# Side-chain preferences at a nanobody interface with MtrA

The target is the DNA-binding response regulator MtrA from Alphaproteobacteria, and the sequence used may cover only one domain. Its binding site combines a largely hydrophobic helical face with a neighboring proline-containing loop.

Target sequence: MHEDLKRILYLEDVEEIAEIGLMALEDMGAFLVKHCATGQEAIDAFTTFKPQLCLFDVMLPDISGLDVLKAIRAMPEGRNVPVVFMTAKAQSHEQELYRECGAIDVIVKPFNPLRLSDEVKALWAQHNESQNPTALSA

Starting nanobody (VHH): QLQLVESGGGLVQAGGSLRLSCTASGSTYAMGWFRQGPGKEREFVASIDWSDGSTYYADSVKGRFTISRDNAKNTLYLQMNSLKSEDTAVYYCAAAVRIGRGVYTIHWGKGTRVTVSS

Computed backbone of the complex, before any changes:
């Protein structure tokens, strides 16, 4: 039922990290990626790009990734789009807070660029299972 | 410039085994394997984190493939067992080299061809 993951909105303000993330997602993962360097850019791009999954840094120069999530959730188009936070350091209680705020999971930076595409595919698959409880039919 | 030299590819019958090797010309931060089958996009196969040796596998190869490394030789291995025709692909070694805090360069080998006949 669910389509394959293709469109990812990637929010990362540090240029060097973003270049590695883009390589990991586009070149290694074959995703179509919209990269934004600020939270406002991501909010502005959301309805036009129509991402299937959002990959957001928490710490941004203008607003937090949590504020971006909140803005996305206020849009009808963004109500069910999975959001994964990326953070430089997350104690277990911080990671739990991000999930309670509506993120489906957290990736701790520095991420492994060789694994990022597979991690994102796995999270997309997990999200689809939660939207269609096929486990009840198996 | 970091060089990655793959070896071990070849023709094998379904159910058989192959072992791939990838030797890096210098230190790496992490190494892994990707593959590209006929008419398909490149996909992740397996990786290993050098810092703690943690291994990761794509679902399609779990239980059949084992990734390992020899840090003293800068060599990555992929033991491929119970091979299927779907495993036919060019296998690429990839390496991440750390050049700064959270900054890496990514290096690719030329690939080694694995053909699994039914």
């Amino acid at each position: 039922m669910h389509e394959d993951l293709k469109r990812i909105l990637y929010l990362e303000d540090v240029e060097e990290i973003a270049e590695i993330g883009l390589m990991a997602l586009e070149d290694m993962g074959a995703f179509l990626v919209k990269h934004c360097a600020t939270g406002q850019e991501a909010i502005d791009a959301f309805t036009t790009f129509k991402p299937q999954l959002c990959l957001f840094d928490v710490m941004l120069p203008d607003i937090s990734g949590l504020d971006v999530l909140k803005a996305i959730r206020a849009m009808p188009e963004g109500r069910n789009v999975p959001v994964v936070f990326m953070t430089a350091k997350a104690q277990s209680h911080e990671q739990e807070l991000y999930r309670e705020c509506g993120a489906i999971d957290v990736i701790v930076k520095p991420f492994n660029p060789l694994r990022l595409s597979d991690e994102v595919k796995a999270l997309w698959a997990q999200h689809n299972e939660s939207q269609n409880p096929t486990a009840l039919s198996a | 410039q970091l060089q990655l030299v793959e070896s071990g590819g070849g023709l094998v019958q379904a159910g058989g085994s192959l072992r791939l090797s990838c030797t890096a010309s210098g230190s790496t931060y992490a190494m892994g394997w990707f593959r590209q089958g006929p008419g398909k996009e490149r996909e992740f196969v397996a990786s290993i984190d050098w810092s703690d040796g943690s291994t990761y596998y794509a679902d399609s190869v779990k239980g059949r493939f084992t990734i390992s490394r020899d840090n003293a030789k800068n060599t990555l291995y992929l033991q491929m067992n119970s091979l299927k025709s779907e495993d036919t692909a060019v296998y690429y070694c990839a390496a991440a080299v750390r050049i700064g805090r959270g900054v890496y360069t990514i290096h690719w080998g030329k690939g080694t061809r694995v053909t699994v006949s039914s």

All structures and binding effects described here are computed rather than measured. Numbering is sequential along each chain and follows no antibody scheme.

Initially, the binder's third hypervariable loop (CDR3) lies against target Glu16, Ile20, Met23, Met28 and Pro113, while binder Asp49, Phe34 and Tyr56 meet target Asn112, Leu114 and Arg115, respectively. Each variant is made from, and compared with, the best design so far, called the working design.

## The CDR3 base and the CDR2 flank

Introduced into the binder, Tyr56Arg + Ala95Val + Ile106Thr compromises predicted affinity. In the starting binder, Tyr56, just beyond the CDR2 loop, rests on target Arg115, Ala95 grazes target Leu114, and Ile106 nestles among target Met23, Met28 and Pro113. The variant cannot be placed reliably. Charge repulsion at 56 or added polarity at 106 may contribute.

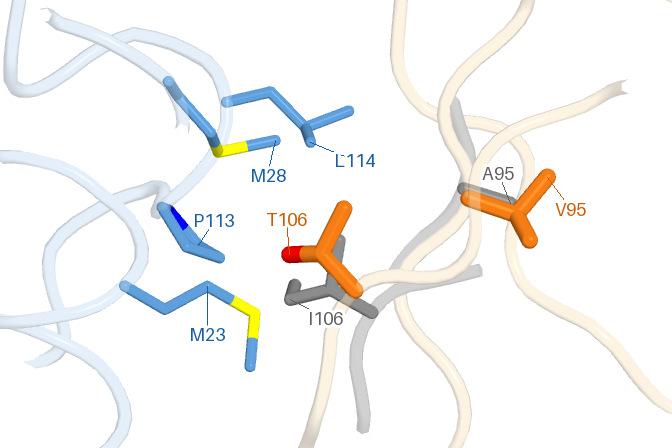
Ile106Thr + Ala95Val laid onto the earlier pose near target Met23, Met28, Pro113 and Leu114, with old side chains gray, new ones orange and target residues blue. Throughout, dashed lines are the polar contacts of just the one model drawn; only those that persist from model to model count as bonds in the text.

Relative to the working design, Ser47Val + Asp49Gln + Ala94Leu is predicted to disfavor complex formation. Binder Asp49 originally hydrogen-bonds to target Asn112, and the small binder residues Ser47 and Ala94 skim target Leu114. No dependable binding mode emerges, perhaps because the larger replacements crowd the target loop.

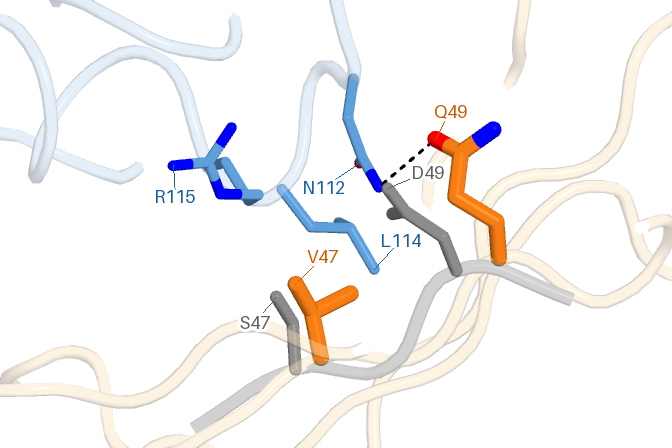
Ser47Val + Asp49Gln beside target Asn112, Leu114 and Arg115.

With Asp49Ser + Tyr56Val + Val103Thr + Ile106Asn included, the binder is expected to underperform the working design. These edits alter the partners of target Asn112, Arg115, Glu16 and the methionine patch, respectively, and leave the orientation uncertain. An amide probably suits the nonpolar patch poorly, although its effect is not isolated.

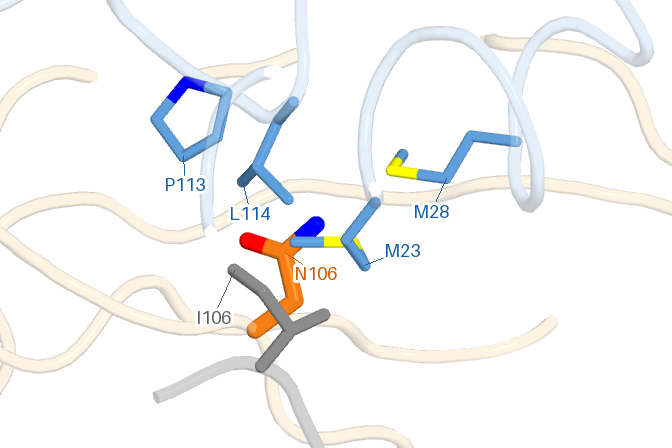
Ile106Asn with target Met23, Met28, Pro113 and Leu114.

Ser47Arg + Tyr56Arg + Gly102Met + Ile106Phe renders the modelled binder less potent at binding MtrA. Its new contacts cannot be assigned. Both arginines enter positions facing target Arg115 and may be repelled, while phenylalanine may overfill the space that binder Ile106 occupies beside the target methionines. The starting sequence remains the working design.

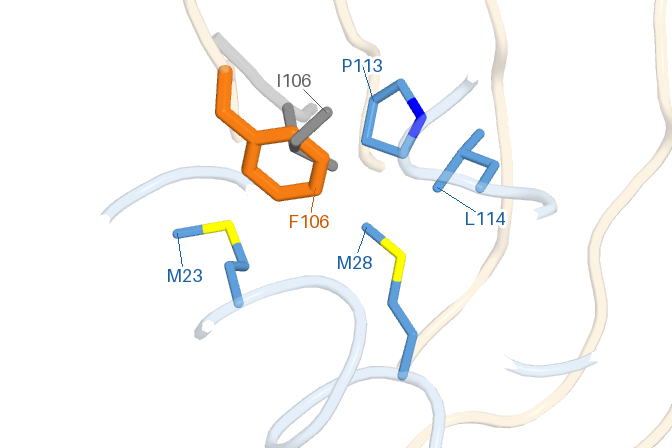
Ile106Phe near target Met23, Met28, Pro113 and Leu114.

## The CDR3 tip and the CDR1 edge

Once introduced, Arg101Glu gives an improved predicted affinity and is carried forward. Neither side chain at this CDR3 position holds a persistent contact with the target, so contacts do not explain the gain. The charge reversal might act through longer-range electrostatics or loop conformation.

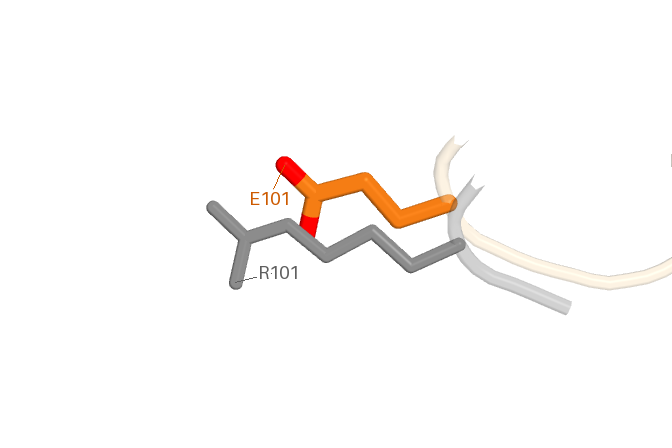
Arg101Glu, with no target residue close enough to be drawn.

Relative to the working design, Ala30Ser seems to favor complex formation in the model and is retained. Alanine at this CDR1 position only brushes target Asn112 and Leu114, whereas serine hydrogen-bonds to Asn112. The hydroxyl plausibly supplies a partner for the target asparagine while adding very little volume.

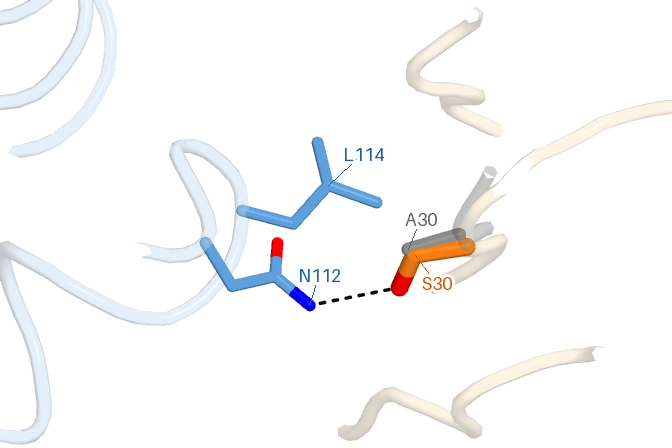
Ala30Ser beside target Asn112 and Leu114.

As long as Ser30Arg + Ala94Met + Ile106Val is included, the binder is predicted to fall far behind the working design. The edits remove the serine that bonds to target Asn112, add bulk near target Leu114 and shorten the side chain against target Met23 and Pro113. No reliable arrangement results, and the individual effects cannot be separated.

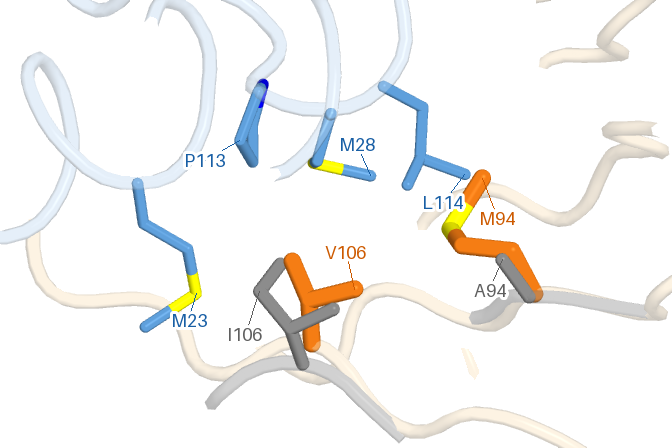
Ile106Val + Ala94Met laid onto the earlier pose, with target Met23, Met28, Pro113 and Leu114.

## Along the target loop from Asn112 to Arg115

Tyr104Trp leaves the binder's predicted potency about the same and is not adopted. Both aromatic side chains lie against target Ile20 and Pro113. The larger ring reaches the same partners from CDR3, which suggests that extra aromatic surface offers little here.

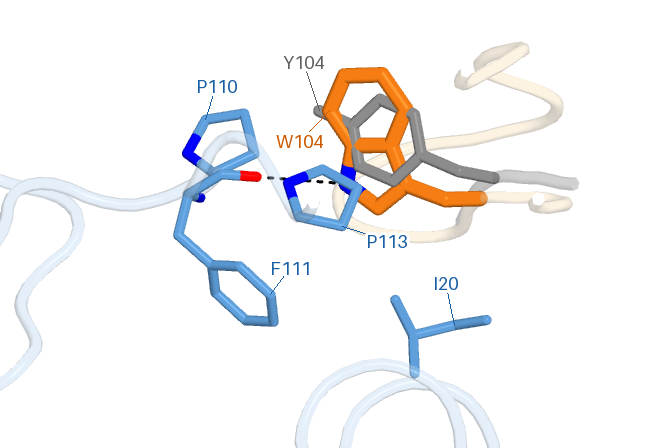
Tyr104Trp with target Ile20, Pro110, Phe111 and Pro113.

Introduced together, Tyr29Trp + Ser30Ile + Ile106Leu gives a severely compromised computed affinity. Binder Trp29 reaches target Pro113, Leu106 covers the target methionines, and Ile30 trades a hydrogen bond for packing against target Asn112 and Leu114. Elsewhere in the binder, Ser47 replaces Asp49 in bonding to target Asn112, Phe44 gains target Leu114 and Arg115, and Tyr104 leaves target Pro113. The added packing apparently fails to repay this rearrangement.

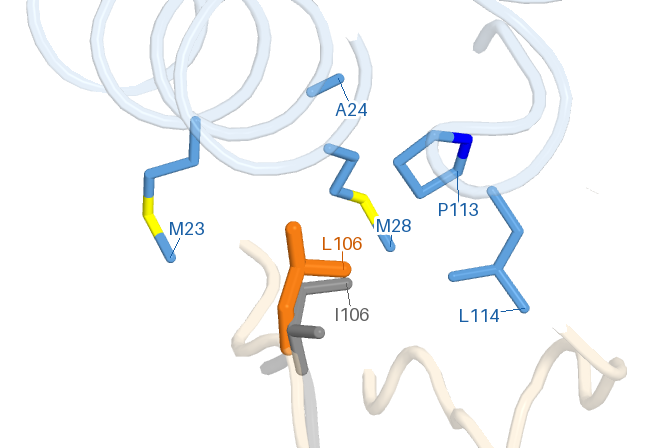
Ile106Leu among target Met23, Ala24, Met28, Pro113 and Leu114.

Compared with the working design, Tyr56Asp is predicted to disfavor complex formation strongly. An aspartate could in principle pair with target Arg115, but the variant has no well-defined bound position. Tyrosine's broad ring probably supports the arginine in a way that a short carboxylate cannot, consistent with the earlier losses involving valine and arginine here.

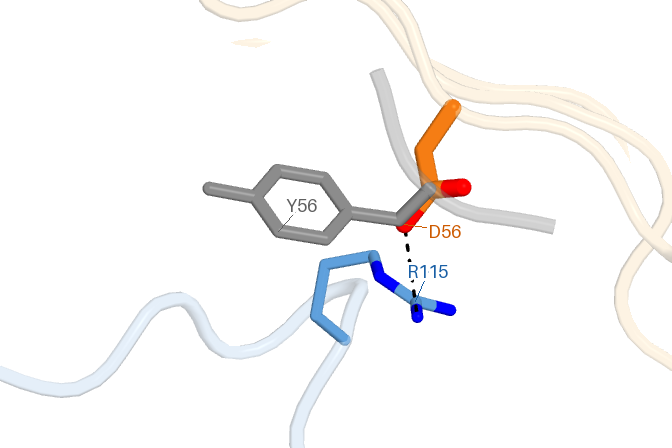
Tyr56Asp opposite target Arg115.

With Ser47Gln included, the binder is expected to underperform the working design. Serine, at the start of CDR2, makes only glancing contact with target Arg115, while glutamine presses against both Leu114 and Arg115 of the target. More contact evidently does not help, possibly because the longer side chain is crowded or partly buries an unpaired amide.

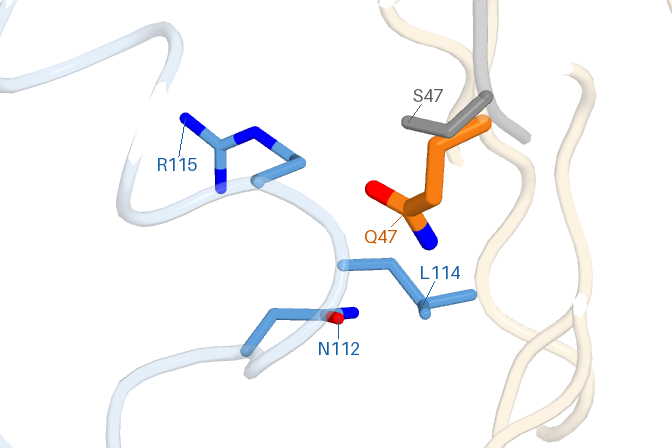
Ser47Gln near target Asn112, Leu114 and Arg115.

Ala94Trp renders the binder far less potent in the prediction. Alanine sits at the base of CDR3, just touching target Leu114, and with tryptophan no trustworthy complex forms. The position probably has little spare room, an inference that also fits the variants carrying leucine or methionine there.

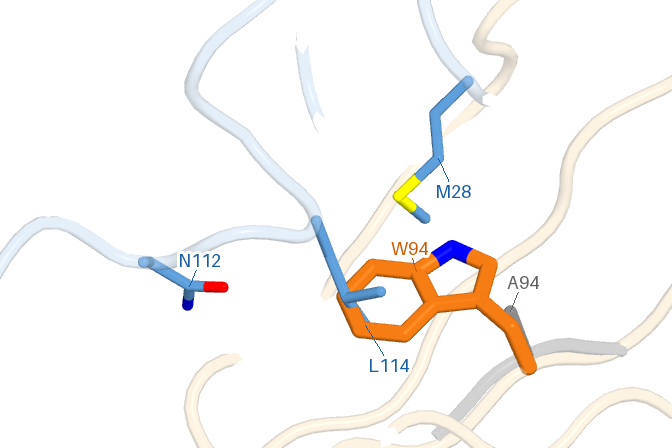
Ala94Trp laid onto the earlier pose, with target Met28, Asn112 and Leu114.

## CDR3 across the helix and the prolines

Introduced into the binder, Ala96Leu + Tyr104Ile + Ile106Trp sharply lowers predicted affinity. The original side chains all converge on target Pro113, and their replacements cannot be positioned with confidence. Enlarging both 96 and 106 may obstruct the close approach to this rigid proline, though the edit at 104 could also contribute.

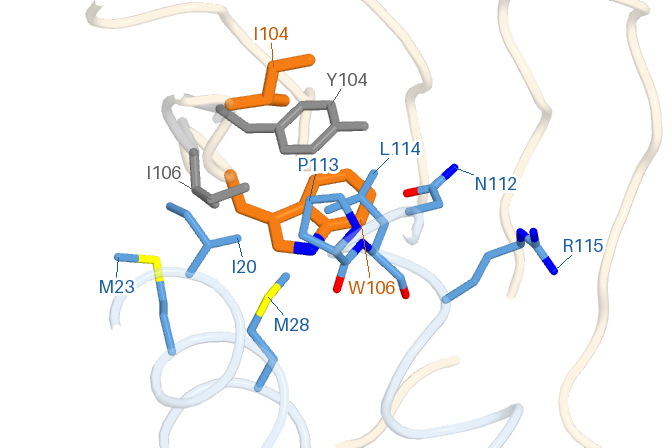
Ile106Trp + Tyr104Ile laid onto the earlier pose, with target residues including Ile20, Met23, Met28 and Pro113.

Relative to the working design, Val103Leu + Tyr104Leu + Ile106Val is predicted to favor complex formation and is carried forward. Where binder Val103 merely grazes target Glu16, Leu103 lies along target Glu16, Ile17 and Ile20. Binder Leu104 exchanges target Ile20 for Pro110 while keeping Pro113, and binder Val106 adds target Met28 and Leu114. These aliphatic side chains seem to fit better collectively, even though binder Asp49 loses its hydrogen bond to target Asn112.

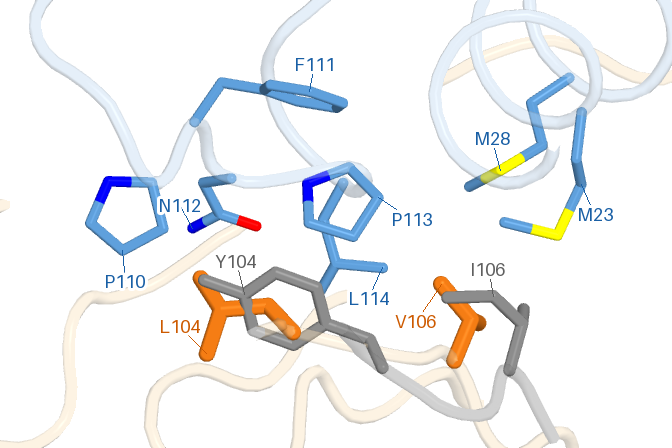
Tyr104Leu + Ile106Val with target residues including Met23, Met28, Pro110, Pro113 and Leu114.

With Gly100Ser + Gly102Glu included, the binder is expected to outbind the working design, and both edits are kept. Binder position 100 has no lasting target contact before or after. Glycine at 102 brushes target Pro110, and glutamate extends that light contact to target Ile17, Ala88 and Lys109. Attraction to the lysine or reduced loop flexibility could help, but such faint contacts establish neither.

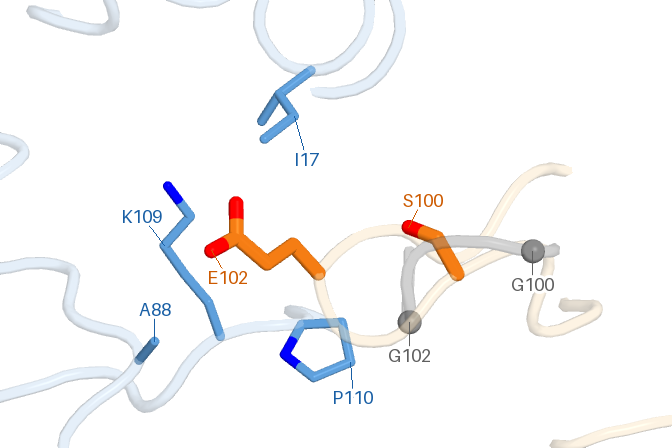
Gly102Glu + Gly100Ser, with the old binder laid onto the new pose near target Ile17, Ala88, Lys109 and Pro110.

Tyr29Gly + Ala96Ser + Leu103Gly renders the modelled binder much less potent. Binder position 29 loses target Asn112, position 96 keeps target Pro113 but loses Leu114, and position 103 gives up its packing along the target helix. Binder Thr105 gains target Ile20, while binder Phe44 and Leu104 part from target Asp118 and Asn112, respectively. The loss of fitted side-chain surface is a likely cause.

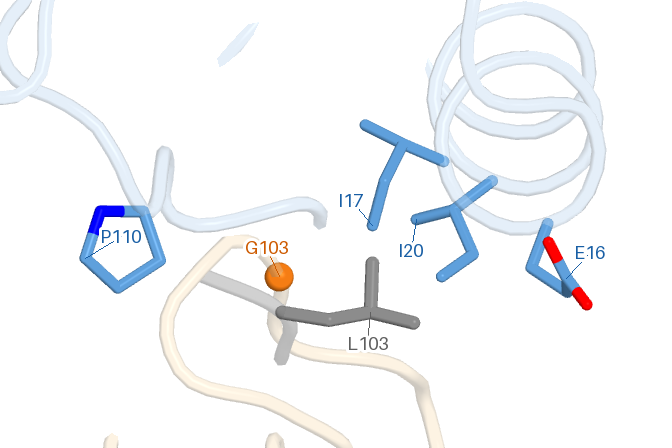
Leu103Gly beside target Glu16, Ile17, Ile20 and Pro110.

Introduced together, Asp52Ser + Ile99Val + Glu102Leu + Val106Ile improves computed affinity and gives the new working design. Binder Leu102 settles against target Ala88 and Lys109, which glutamate only skims, perhaps using the lysine's hydrocarbon stem. Binder Ile106 contacts target Met28 in place of Leu114. Binder Ser52 and Val99 have no steady partners, and binder Phe44 leaves target Asp118. No single edit can be credited.

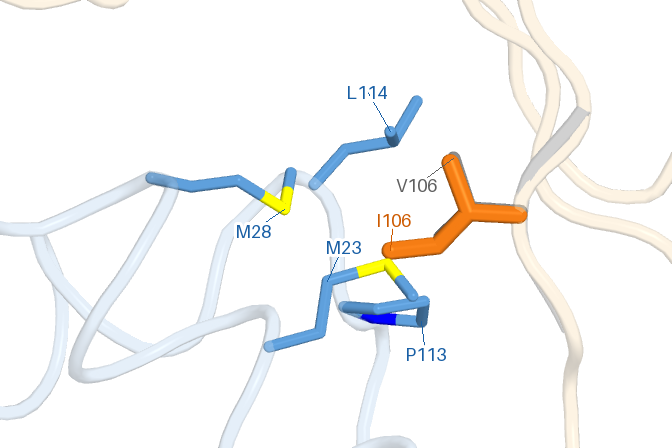
Val106Ile among target Met23, Met28, Pro113 and Leu114.

Relative to the working design, Leu102Gly + Leu104Tyr is predicted to disfavor complex formation markedly and is discarded. Glycine forfeits the packing against target Ala88 and Lys109, and tyrosine keeps target Pro113 but loses Pro110 and Asn112. Binder Arg98 also leaves target Pro110. Binder Glu41, Phe44 and Asp49 recover their starting contacts with target Ala30, Asp118 and Asn112, respectively, but these apparently cannot compensate for the poorer CDR3 fit.

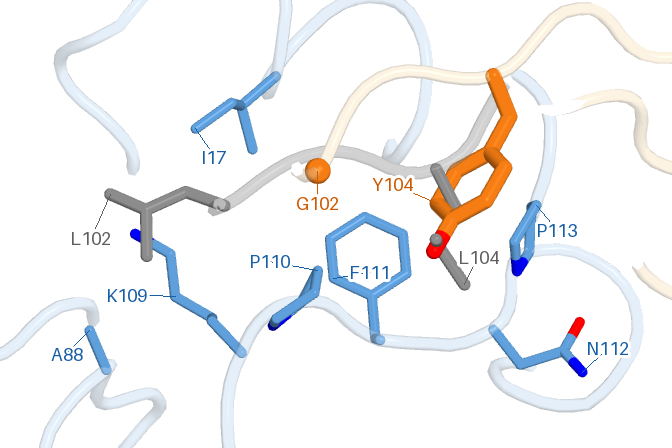
Leu104Tyr + Leu102Gly with target residues including Ala88, Lys109, Pro110, Asn112 and Pro113.

## The interface as a whole

The best design overall carries Ala30Ser + Asp52Ser + Ile99Val + Gly100Ser + Arg101Glu + Gly102Leu + Val103Leu + Tyr104Leu. It is predicted to bind far better than the starting nanobody, with a confidently modelled interface.

Final sequence: QLQLVESGGGLVQAGGSLRLSCTASGSTYSMGWFRQGPGKEREFVASIDWSSGSTYYADSVKGRFTISRDNAKNTLYLQMNSLKSEDTAVYYCAAAVRVSELLLTIHWGKGTRVTVSS

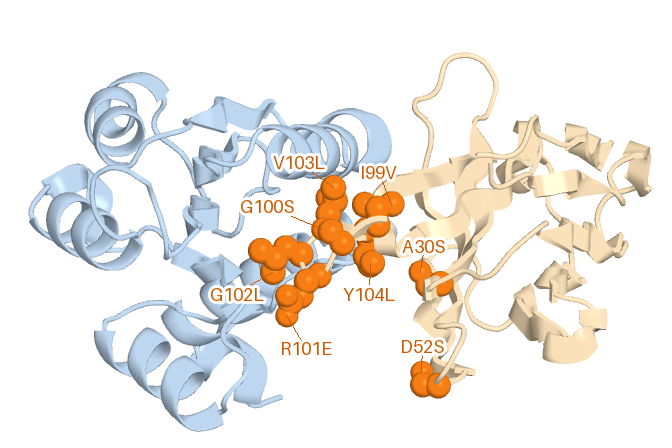
The whole final complex, with the target pale blue, the binder pale orange and side chains that differ from the start as orange spheres.

The predictions favor a CDR3 that presents medium-sized aliphatic side chains to MtrA. Binder Leu102 meets target Ala88 and Lys109, Leu103 follows the target helix from Glu16 to Ile20, and Leu104 covers target Pro110, Asn112 and Pro113. Isoleucine or valine at binder position 106 suits the target methionine patch, which the unedited binder residues Phe34 and Trp108 also touch. These preferences come from combined edits and are best treated as a set.

Single edits support serine at binder position 30 to hydrogen-bond with target Asn112, tyrosine at 56 against target Arg115, and small residues at 47 and 94. They also favor glutamate over arginine at 101, for reasons the contacts do not reveal.

The predictions argue against bulk at binder positions 47 and 94 and against trading the ring at 56 for a complementary charge. Less directly, they discourage large side chains at 30, polar or aromatic ones at 106, and glycine in place of leucine at 102 or 103.